# Mutating a nanobody against a Lin1244/Lin1753 domain protein

The target was a Lin1244/Lin1753 domain-containing protein from Bacteroidales.

Target sequence: MKKDAFYFPHDSNAKDDPKCVLLIDQLGCEGYGIYWILIEILREQPEYSYPIALLPSLAKRYGTTAKKFEDVIFKYCLFKIVDTSKGKYFYSNSLIDHICNQRNRLK

Starting nanobody, numbered sequentially along the chain: QVQLQESGGGLVQAGGSLRLTCALSERTASLIILGWFRQPPGKEREFVASLFTWIGGTHYTDSVKGRFTISRDNAENTLYLQMNSLKTEDTAVYYCAAADSSEYEIPEAYDYWGQGTQVTVSS

A model of the two together, with the target as the first chain:
Amino acid sequence: MKKDAFYFPHDSNAKDDPKCVLLIDQLGCEGYGIYWILIEILREQPEYSYPIALLPSLAKRYGTTAKKFEDVIFKYCLFKIVDTSKGKYFYSNSLIDHICNQRNRLK
Amino acid sequence: QVQLQESGGGLVQAGGSLRLTCALSERTASLIILGWFRQPPGKEREFVASLFTWIGGTHYTDSVKGRFTISRDNAENTLYLQMNSLKTEDTAVYYCAAADSSEYEIPEAYDYWGQGTQVTVSS
């Protein structure tokens, strides 16, 4: 499947999702910014997923800590972990559901 | 036209092994999730295992972890369920299924279903 690397729809009410409300309440706008950084990274991957083992390097690239990225990934039910032959990856149900809805609307 | 077709069911002794095969169409082979479900006698259809086609990642219901392995042959558009250390409680009609969905455990999320294959595990 070829992904659209130039843009994707952002839900107009994403900040009002209860999981995102909790994230913002506990980690502030930085946590929400990390959430959307992660979504953008995942959207650009051919498999819409990213290795857990690379989080320290990713966090350094964005000027923050691996712990903050891990908190966003693991604590708010916004992402899921899956085992693969290459190790543990994370993905977003919300992102996959958006892509599925696009594919179903084209049917 | 047939979108999914299971085979490989049968009668097997407890402790034994069986491999189920699901022939996929090009359409169903391209969907985001492929799954196996089962319906034990007198019970509702329940989740067994799933495979995300994009990332090759898998999920299993707890009762089959370590005993069952879901896998896929991309070149032949075939989904497998290797069932080892079979127990009498594994007796069920097994179904393969596919969808564009992230909801791997929910039968209602799956758009395409096979007709099912009977697995009977005798004591």

All structures and outcomes here came from computational prediction, and no binding was measured.

## 1. Serine 102 to glycine

Ser102, in the nanobody's CDR3, lay against Asn93 and Ile96 on a target helix and hydrogen-bonded to the target's Asp97. With glycine in its place, the mutant was predicted to bind worse than its parent, the starting design, which was kept.

The model could not place the mutant reliably on the target. Glycine has no hydroxyl to offer Asp97 and makes a loop more flexible, and either effect may have contributed.

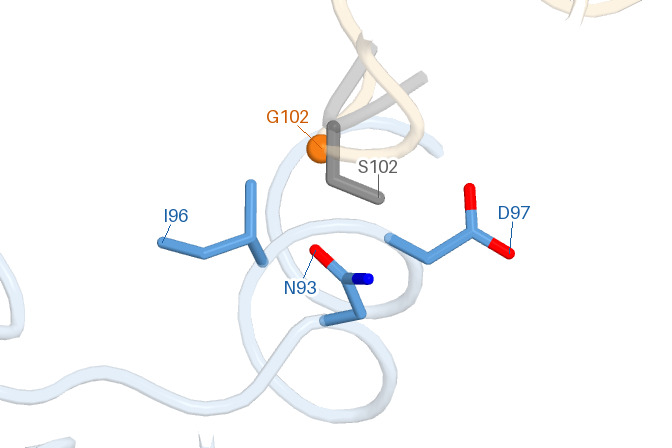
Serine 102 to glycine beside target Asn93, Ile96 and Asp97, with the old side chain in gray, the new residue in orange and the target's residues in blue. Throughout, dashed lines are the polar contacts of just the one model drawn; the text follows the consensus of the predictions, so the two can differ.

## 2. Glycine 57 to serine

Gly57, in CDR2, only grazed the target's Val82, Asp83 and Thr84, where a strand runs into a loop. Predicted affinity decreased with serine, so the parent stayed.

No dependable bound structure emerged. Glycine fits tight spaces and adopts backbone angles that strain other residues, so even a small side chain may have disturbed CDR2.

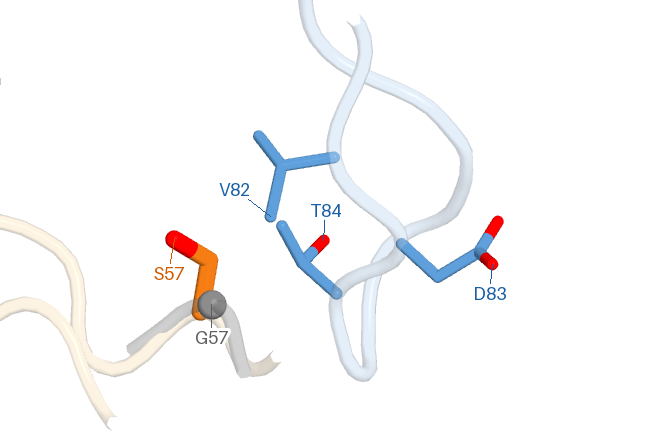
Glycine 57 to serine near target Val82, Asp83 and Thr84.

## 3. Isoleucine 32 to tryptophan and isoleucine 55 to methionine

In CDR1, Ile32 rested on Ile96 and Cys100 of the target helix. In CDR2, Ile55 touched the target's Glu47, Ser49 and Val82. The double mutant was predicted to bind better and became the parent.

Trp32 kept the old contacts and also reached target Tyr48, Ile99 and Arg103. Met55 stayed on target Glu47 and Val82 but exchanged Ser49 for Thr84 and Tyr89. A broad ring and a flexible chain plausibly covered more nonpolar surface, although this mutant could not separate their contributions.

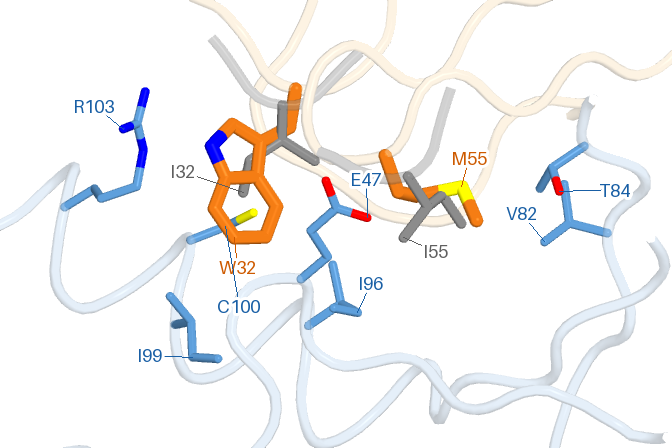
Isoleucine 32 to tryptophan and isoleucine 55 to methionine, with target Glu47, Val82, Thr84, Ile96, Ile99, Cys100 and Arg103.

## 4. Phenylalanine 52 to leucine

In the new parent, Phe52 of CDR2 sat against Val82 and Tyr91 on the target's strands. Leucine gave a much higher predicted affinity and was carried forward.

Leu52 touched only Tyr91. The nanobody's His59 traded a hydrogen bond with the backbone of target Ile81 for one with Tyr91. Its Met55 left target Glu47, and its Glu103 lost a hydrogen bond to target Asn93. These contacts did not explain so large a gain, but a smaller hydrophobic side chain may have let CDR2 settle more comfortably.

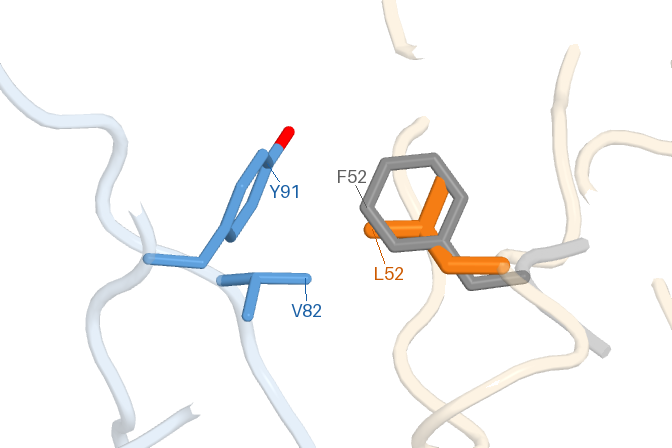
Phenylalanine 52 to leucine beside target Val82 and Tyr91.

## 5. Threonine 58 to asparagine

Thr58, in CDR2, formed a backbone-to-backbone hydrogen bond with the target's Asp83. Predicted affinity was essentially unchanged with asparagine, and the parent kept its threonine.

Asn58 made the same bond. An interaction between backbones need not depend on the side chain, which probably explained the tolerance.

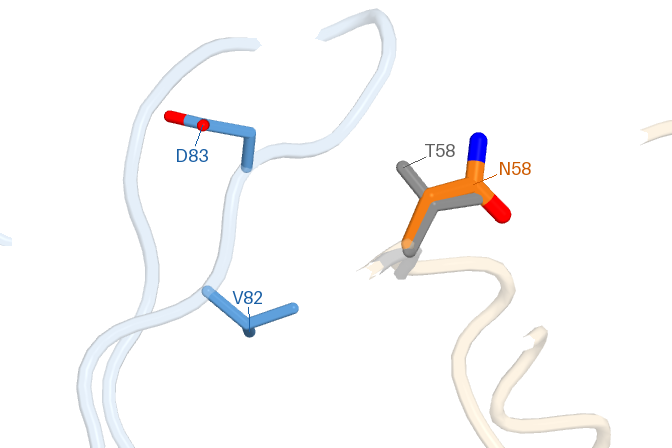
Threonine 58 to asparagine near target Val82 and Asp83.

## 6. Serine 102 to tyrosine

In this parent, Ser102 nestled against target Asn93 and Ile96, with hydrogen bonds to Asp97 and to the backbone of Asn93. The modelled interface deteriorated with tyrosine, and serine was retained.

Tyr102 touched all three target residues but formed none of those bonds. An unfavorable approach between the nanobody's Glu103 and target Asp97 also disappeared, without rescuing the mutant. Together with the glycine result, this suggested a need for a hydroxyl close to the backbone, where tyrosine cannot put one.

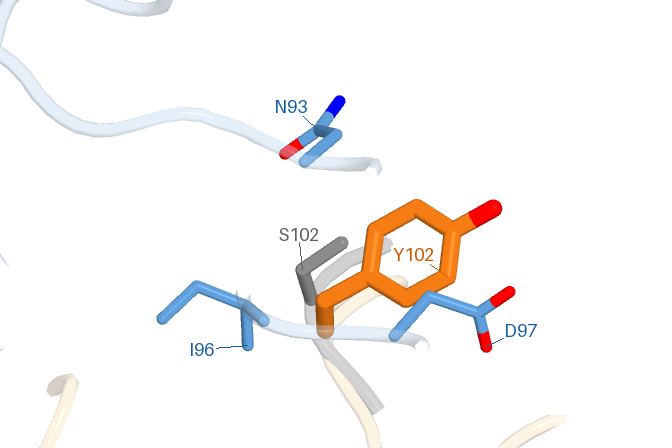
Serine 102 to tyrosine beside target Asn93, Ile96 and Asp97.

## 7. Serine 101 to leucine

Ser101, in CDR3, made only glancing contact with the target's Asp97 and Cys100. The leucine mutant was predicted to bind much worse and was dropped.

Leu101 merely brushed Asp97. Elsewhere, nanobody Trp32, Met55 and His59 lost their respective contacts with target Tyr48, Thr84 and Tyr91. Gains did not compensate: nanobody Leu52 reached target Val82, and Glu103 formed a salt bridge to target Lys80 and a hydrogen bond to Asn93. Leucine may have shifted the whole nanobody while finding no nonpolar surface of its own.

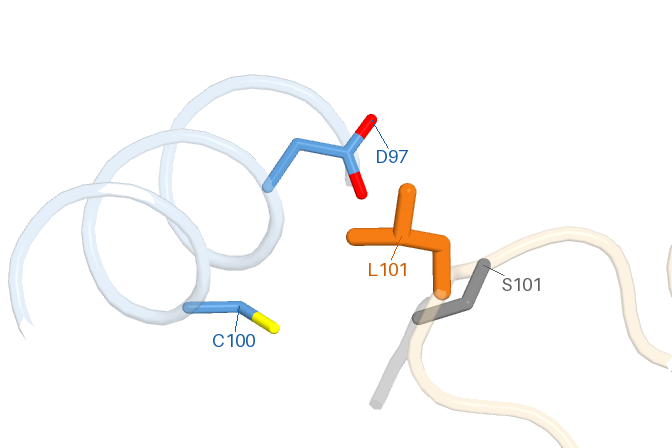
Serine 101 to leucine near target Asp97 and Cys100.

## 8. Glycine 57 to arginine

Gly57 still skimmed target Val82, Asp83 and Thr84. Arginine sharply decreased predicted affinity, leaving the parent in place.

The mutant's position on the target was uncertain. Although arginine could in principle pair with Asp83, any such benefit was apparently outweighed by its bulk or the loss of glycine's backbone freedom.

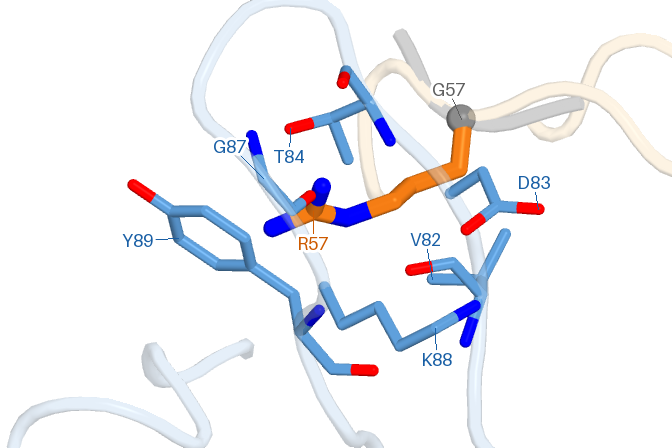
Glycine 57 to arginine, overlaid on the parent's pose, with target Val82, Asp83, Thr84, Gly87, Lys88 and Tyr89.

## 9. Glycine 57 to asparagine

The same glycine, in light contact with target Val82 through Thr84, was changed to a neutral polar residue. Predicted affinity was far lower, and glycine stayed.

Again there was no trustworthy pose. Asparagine is often the best substitute for glycine at unusual backbone angles, so this result hinted that space was also limiting.

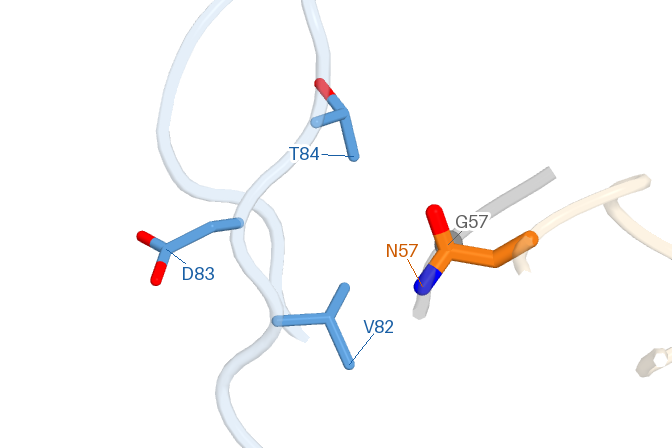
Glycine 57 to asparagine near target Val82, Asp83 and Thr84.

## 10. Glycine 57 to aspartate and serine 101 to alanine

Both original residues made marginal contacts, Gly57 with target Val82 through Thr84 and Ser101 with target Asp97 and Cys100. The double mutant was predicted to bind far worse, and neither mutation was kept.

The model found no convincing arrangement of the complex. The earlier mutants made position 57 the likelier cause, and aspartate might also have been repelled by target Asp83. The effect of Ala101 alone remained unknown.

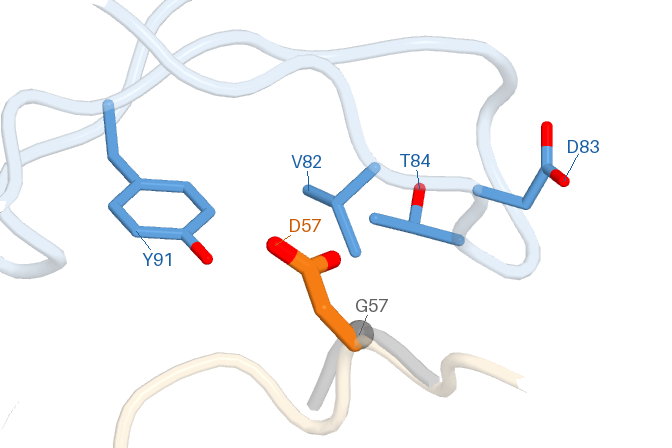
Glycine 57 to aspartate, overlaid on the parent's pose, with target Val82, Asp83, Thr84 and Tyr91.

## 11. Aspartate 100 to glycine

The nanobody's Asp100, in CDR3, leaned on the target's Cys100. Predicted affinity decreased with glycine, so aspartate remained.

Gly100 scarcely reached Cys100, and nanobody Trp32 lost target Tyr48, although Leu52, Met55 and Ser102 gained contacts. Reduced packing and a looser loop were plausible causes. Asp100 had formed salt bridges with target Arg103 and Lys107 in the starting design, but these were absent from this parent, so a role for charge was less certain.

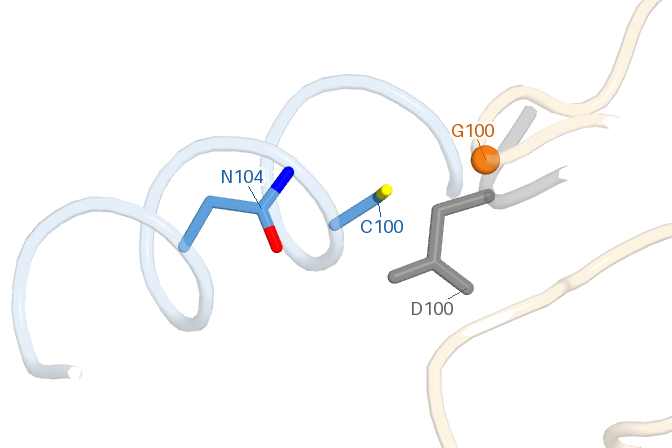
Aspartate 100 to glycine near target Cys100 and Asn104.

## 12. Tryptophan 54 to histidine

Trp54, in CDR2, lay against target Glu47, Tyr48, Tyr91 and Ile96 and hydrogen-bonded to the backbone of Glu47. With histidine, the modelled interface deteriorated greatly, and the parent was retained.

His54 made only faint contact with target Glu47 and Arg103, while the neighboring Met55 moved from target Thr84 and Tyr89 to Tyr91. Histidine can donate a hydrogen bond, but its smaller ring probably could not span a site formed by a loop, a strand and a helix.

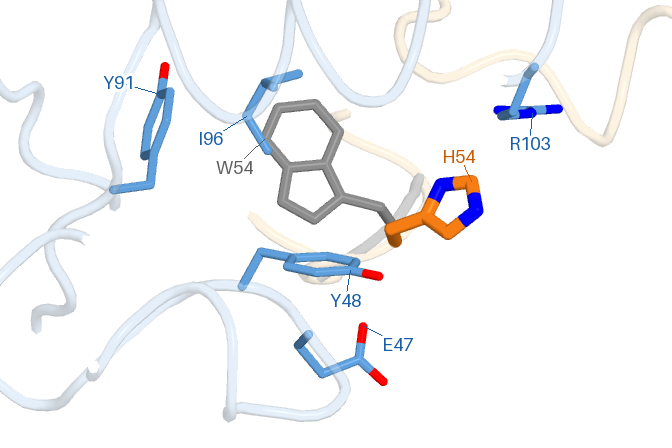
Tryptophan 54 to histidine among target Glu47, Tyr48, Tyr91, Ile96 and Arg103.

## 13. Tryptophan 32 to leucine and tryptophan 54 to leucine

Trp32 covered target Tyr48, Ile96, Ile99, Cys100 and Arg103. Trp54 shared Tyr48 and Ile96 and also engaged target Glu47 and Tyr91. Predicted affinity was much lower for the double mutant, so both tryptophans stayed.

No reliable complex was obtained. Removing both rings probably left much of the hydrophobic patch unfilled, but the loss could not be divided between them.

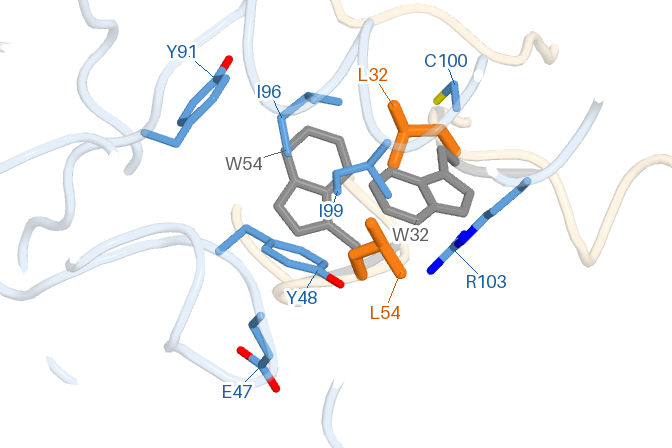
Tryptophans 32 and 54 to leucine, with target Glu47, Tyr48, Tyr91, Ile96, Ile99, Cys100 and Arg103.

## 14. Methionine 55 to isoleucine

Met55 contacted target Val82, Thr84 and Tyr89, and this mutation restored the starting residue. The mutant was predicted to bind worse, and methionine was kept.

Ile55 held those contacts and added target Ser49, but nanobody Trp54 lost target Tyr48 and His59 lost its hydrogen bond to target Tyr91. The stiffer, branched side chain may have displaced its neighbors. In this background, at least, methionine made a contribution of its own.

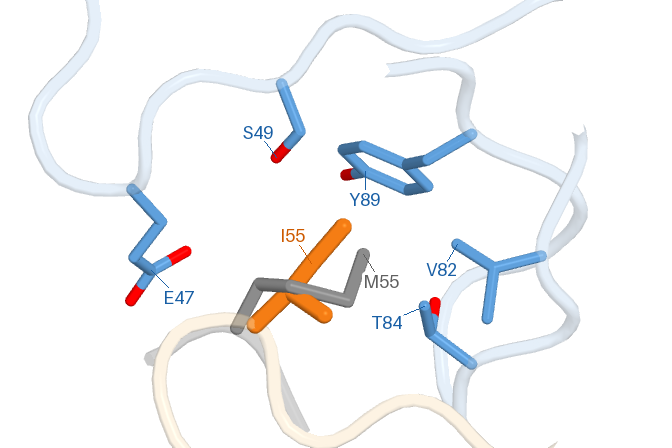
Methionine 55 to isoleucine among target Glu47, Ser49, Val82, Thr84 and Tyr89.

## 15. Tryptophan 54 to leucine

This time Trp54, which bridged target Glu47, Tyr48, Tyr91 and Ile96, was mutated alone. Predicted affinity decreased steeply, and the parent stood.

The binding mode was unresolved. Since neither leucine nor histidine could substitute, the site probably needed tryptophan's combination of a broad ring and a hydrogen-bond donor. This mutation was also enough to account for the result in mutant 13, leaving the effect of Leu32 open.

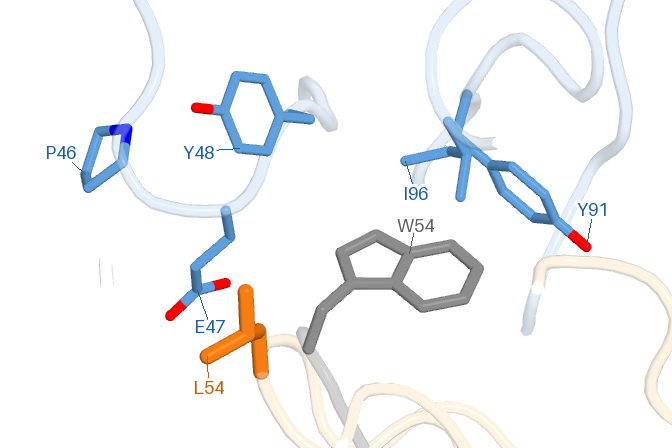
Tryptophan 54 to leucine among target Pro46, Glu47, Tyr48, Tyr91 and Ile96.

## 16. Histidine 59 to valine

His59, in CDR2, rested on target Val82 and hydrogen-bonded to target Tyr91. With valine, the modelled interface improved, and this mutant became the parent.

Val59 kept the Val82 contact without the hydrogen bond. Nanobody Leu52 regained target Val82, Met55 shifted from target Thr84 to Tyr91, and Asp100 reached target Arg103, while Ser102 lost its bond to the backbone of target Asn93. A compact nonpolar residue seemed to allow closer packing around Val82 and Tyr91, outweighing the lost polar contacts.

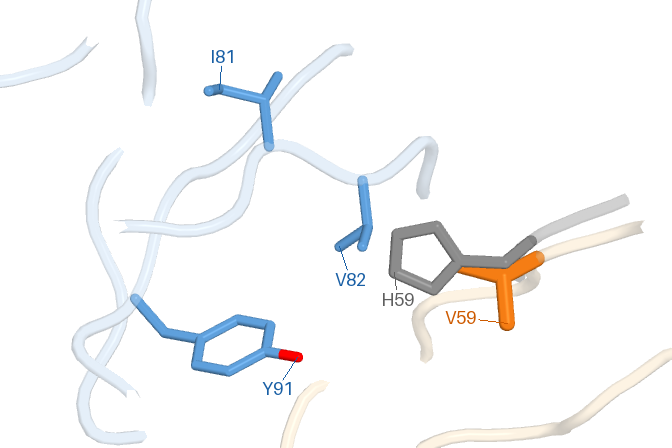
Histidine 59 to valine near target Ile81, Val82 and Tyr91.

## 17. Leucine 52 to phenylalanine

Leu52 now touched target Val82 and Tyr91, and the mutation put back the original phenylalanine. The mutant was predicted to bind much worse, so leucine remained.

Phe52 touched the same residues, but its surroundings changed. Nanobody Trp54 slid from target Tyr48 toward Glu47, Met55 exchanged target Tyr91 for Thr84, and the backbone of Ser30 lost a hydrogen bond to target Arg103. As in mutant 4, the ring appeared too bulky for its neighbors to sit well.

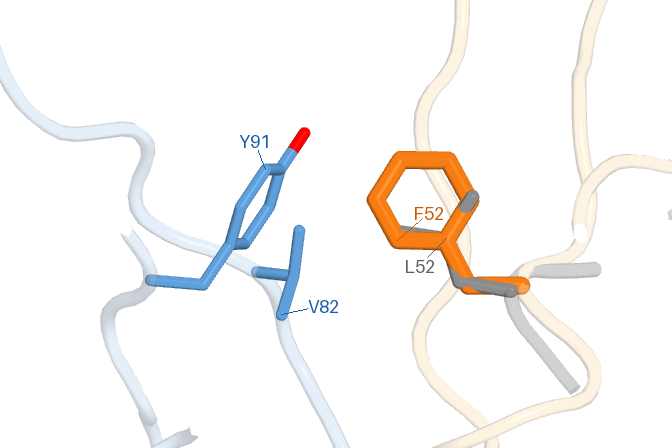
Leucine 52 to phenylalanine beside target Val82 and Tyr91.

## The resulting design

Mutant 16 was the best overall. It carried isoleucine 32 to tryptophan, phenylalanine 52 to leucine, isoleucine 55 to methionine and histidine 59 to valine. Its interface was modelled with confidence, and its predicted affinity was far higher than that of the starting design.

Final sequence: QVQLQESGGGLVQAGGSLRLTCALSERTASLWILGWFRQPPGKEREFVASLLTWMGGTVYTDSVKGRFTISRDNAENTLYLQMNSLKTEDTAVYYCAAADSSEYEIPEAYDYWGQGTQVTVSS

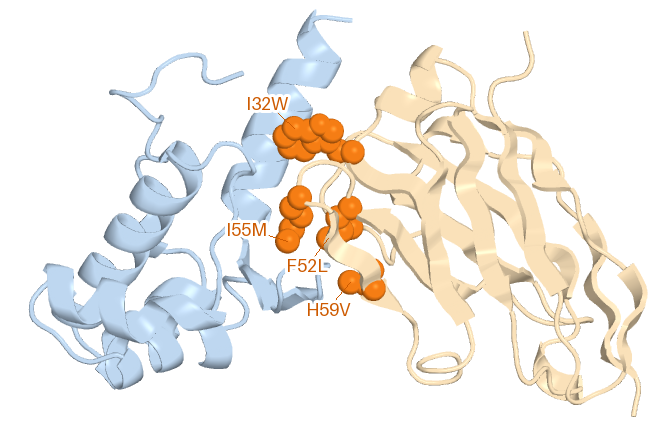
The final complex, with the target in pale blue, the nanobody in pale orange and the side chains that differ from the start as orange spheres.

## What the target wanted from a binder

The predictions favored large aromatic side chains over the target patch around Tyr48 and Ile96. Nanobody Trp54 had the clearest support, reaching target Tyr91 and hydrogen-bonding to the backbone of Glu47. Trp32 extended the coverage along the target helix to Arg103, though it was never tested alone.

Around target Val82 and Tyr91, they favored moderate-sized aliphatic residues in the nanobody: leucine at 52, flexible methionine at 55 and compact valine at 59. Nanobody position 58 bonded to target Asp83 through its backbone and accepted either threonine or asparagine.

Along the target helix, short polar residues were preferred. Nanobody Ser102 hydrogen-bonded to target Asp97, and in the final model Asp100 formed salt bridges with target Arg103 and Lys107.

The predictions argued against adding a side chain at nanobody position 57, shrinking Trp54, or using phenylalanine at 52, leucine at 101, glycine at 100, or glycine or tyrosine at 102. Even positions that hardly touched the target could be sensitive, and the favored side chains seemed to be those that filled their own space while leaving their neighbors well seated.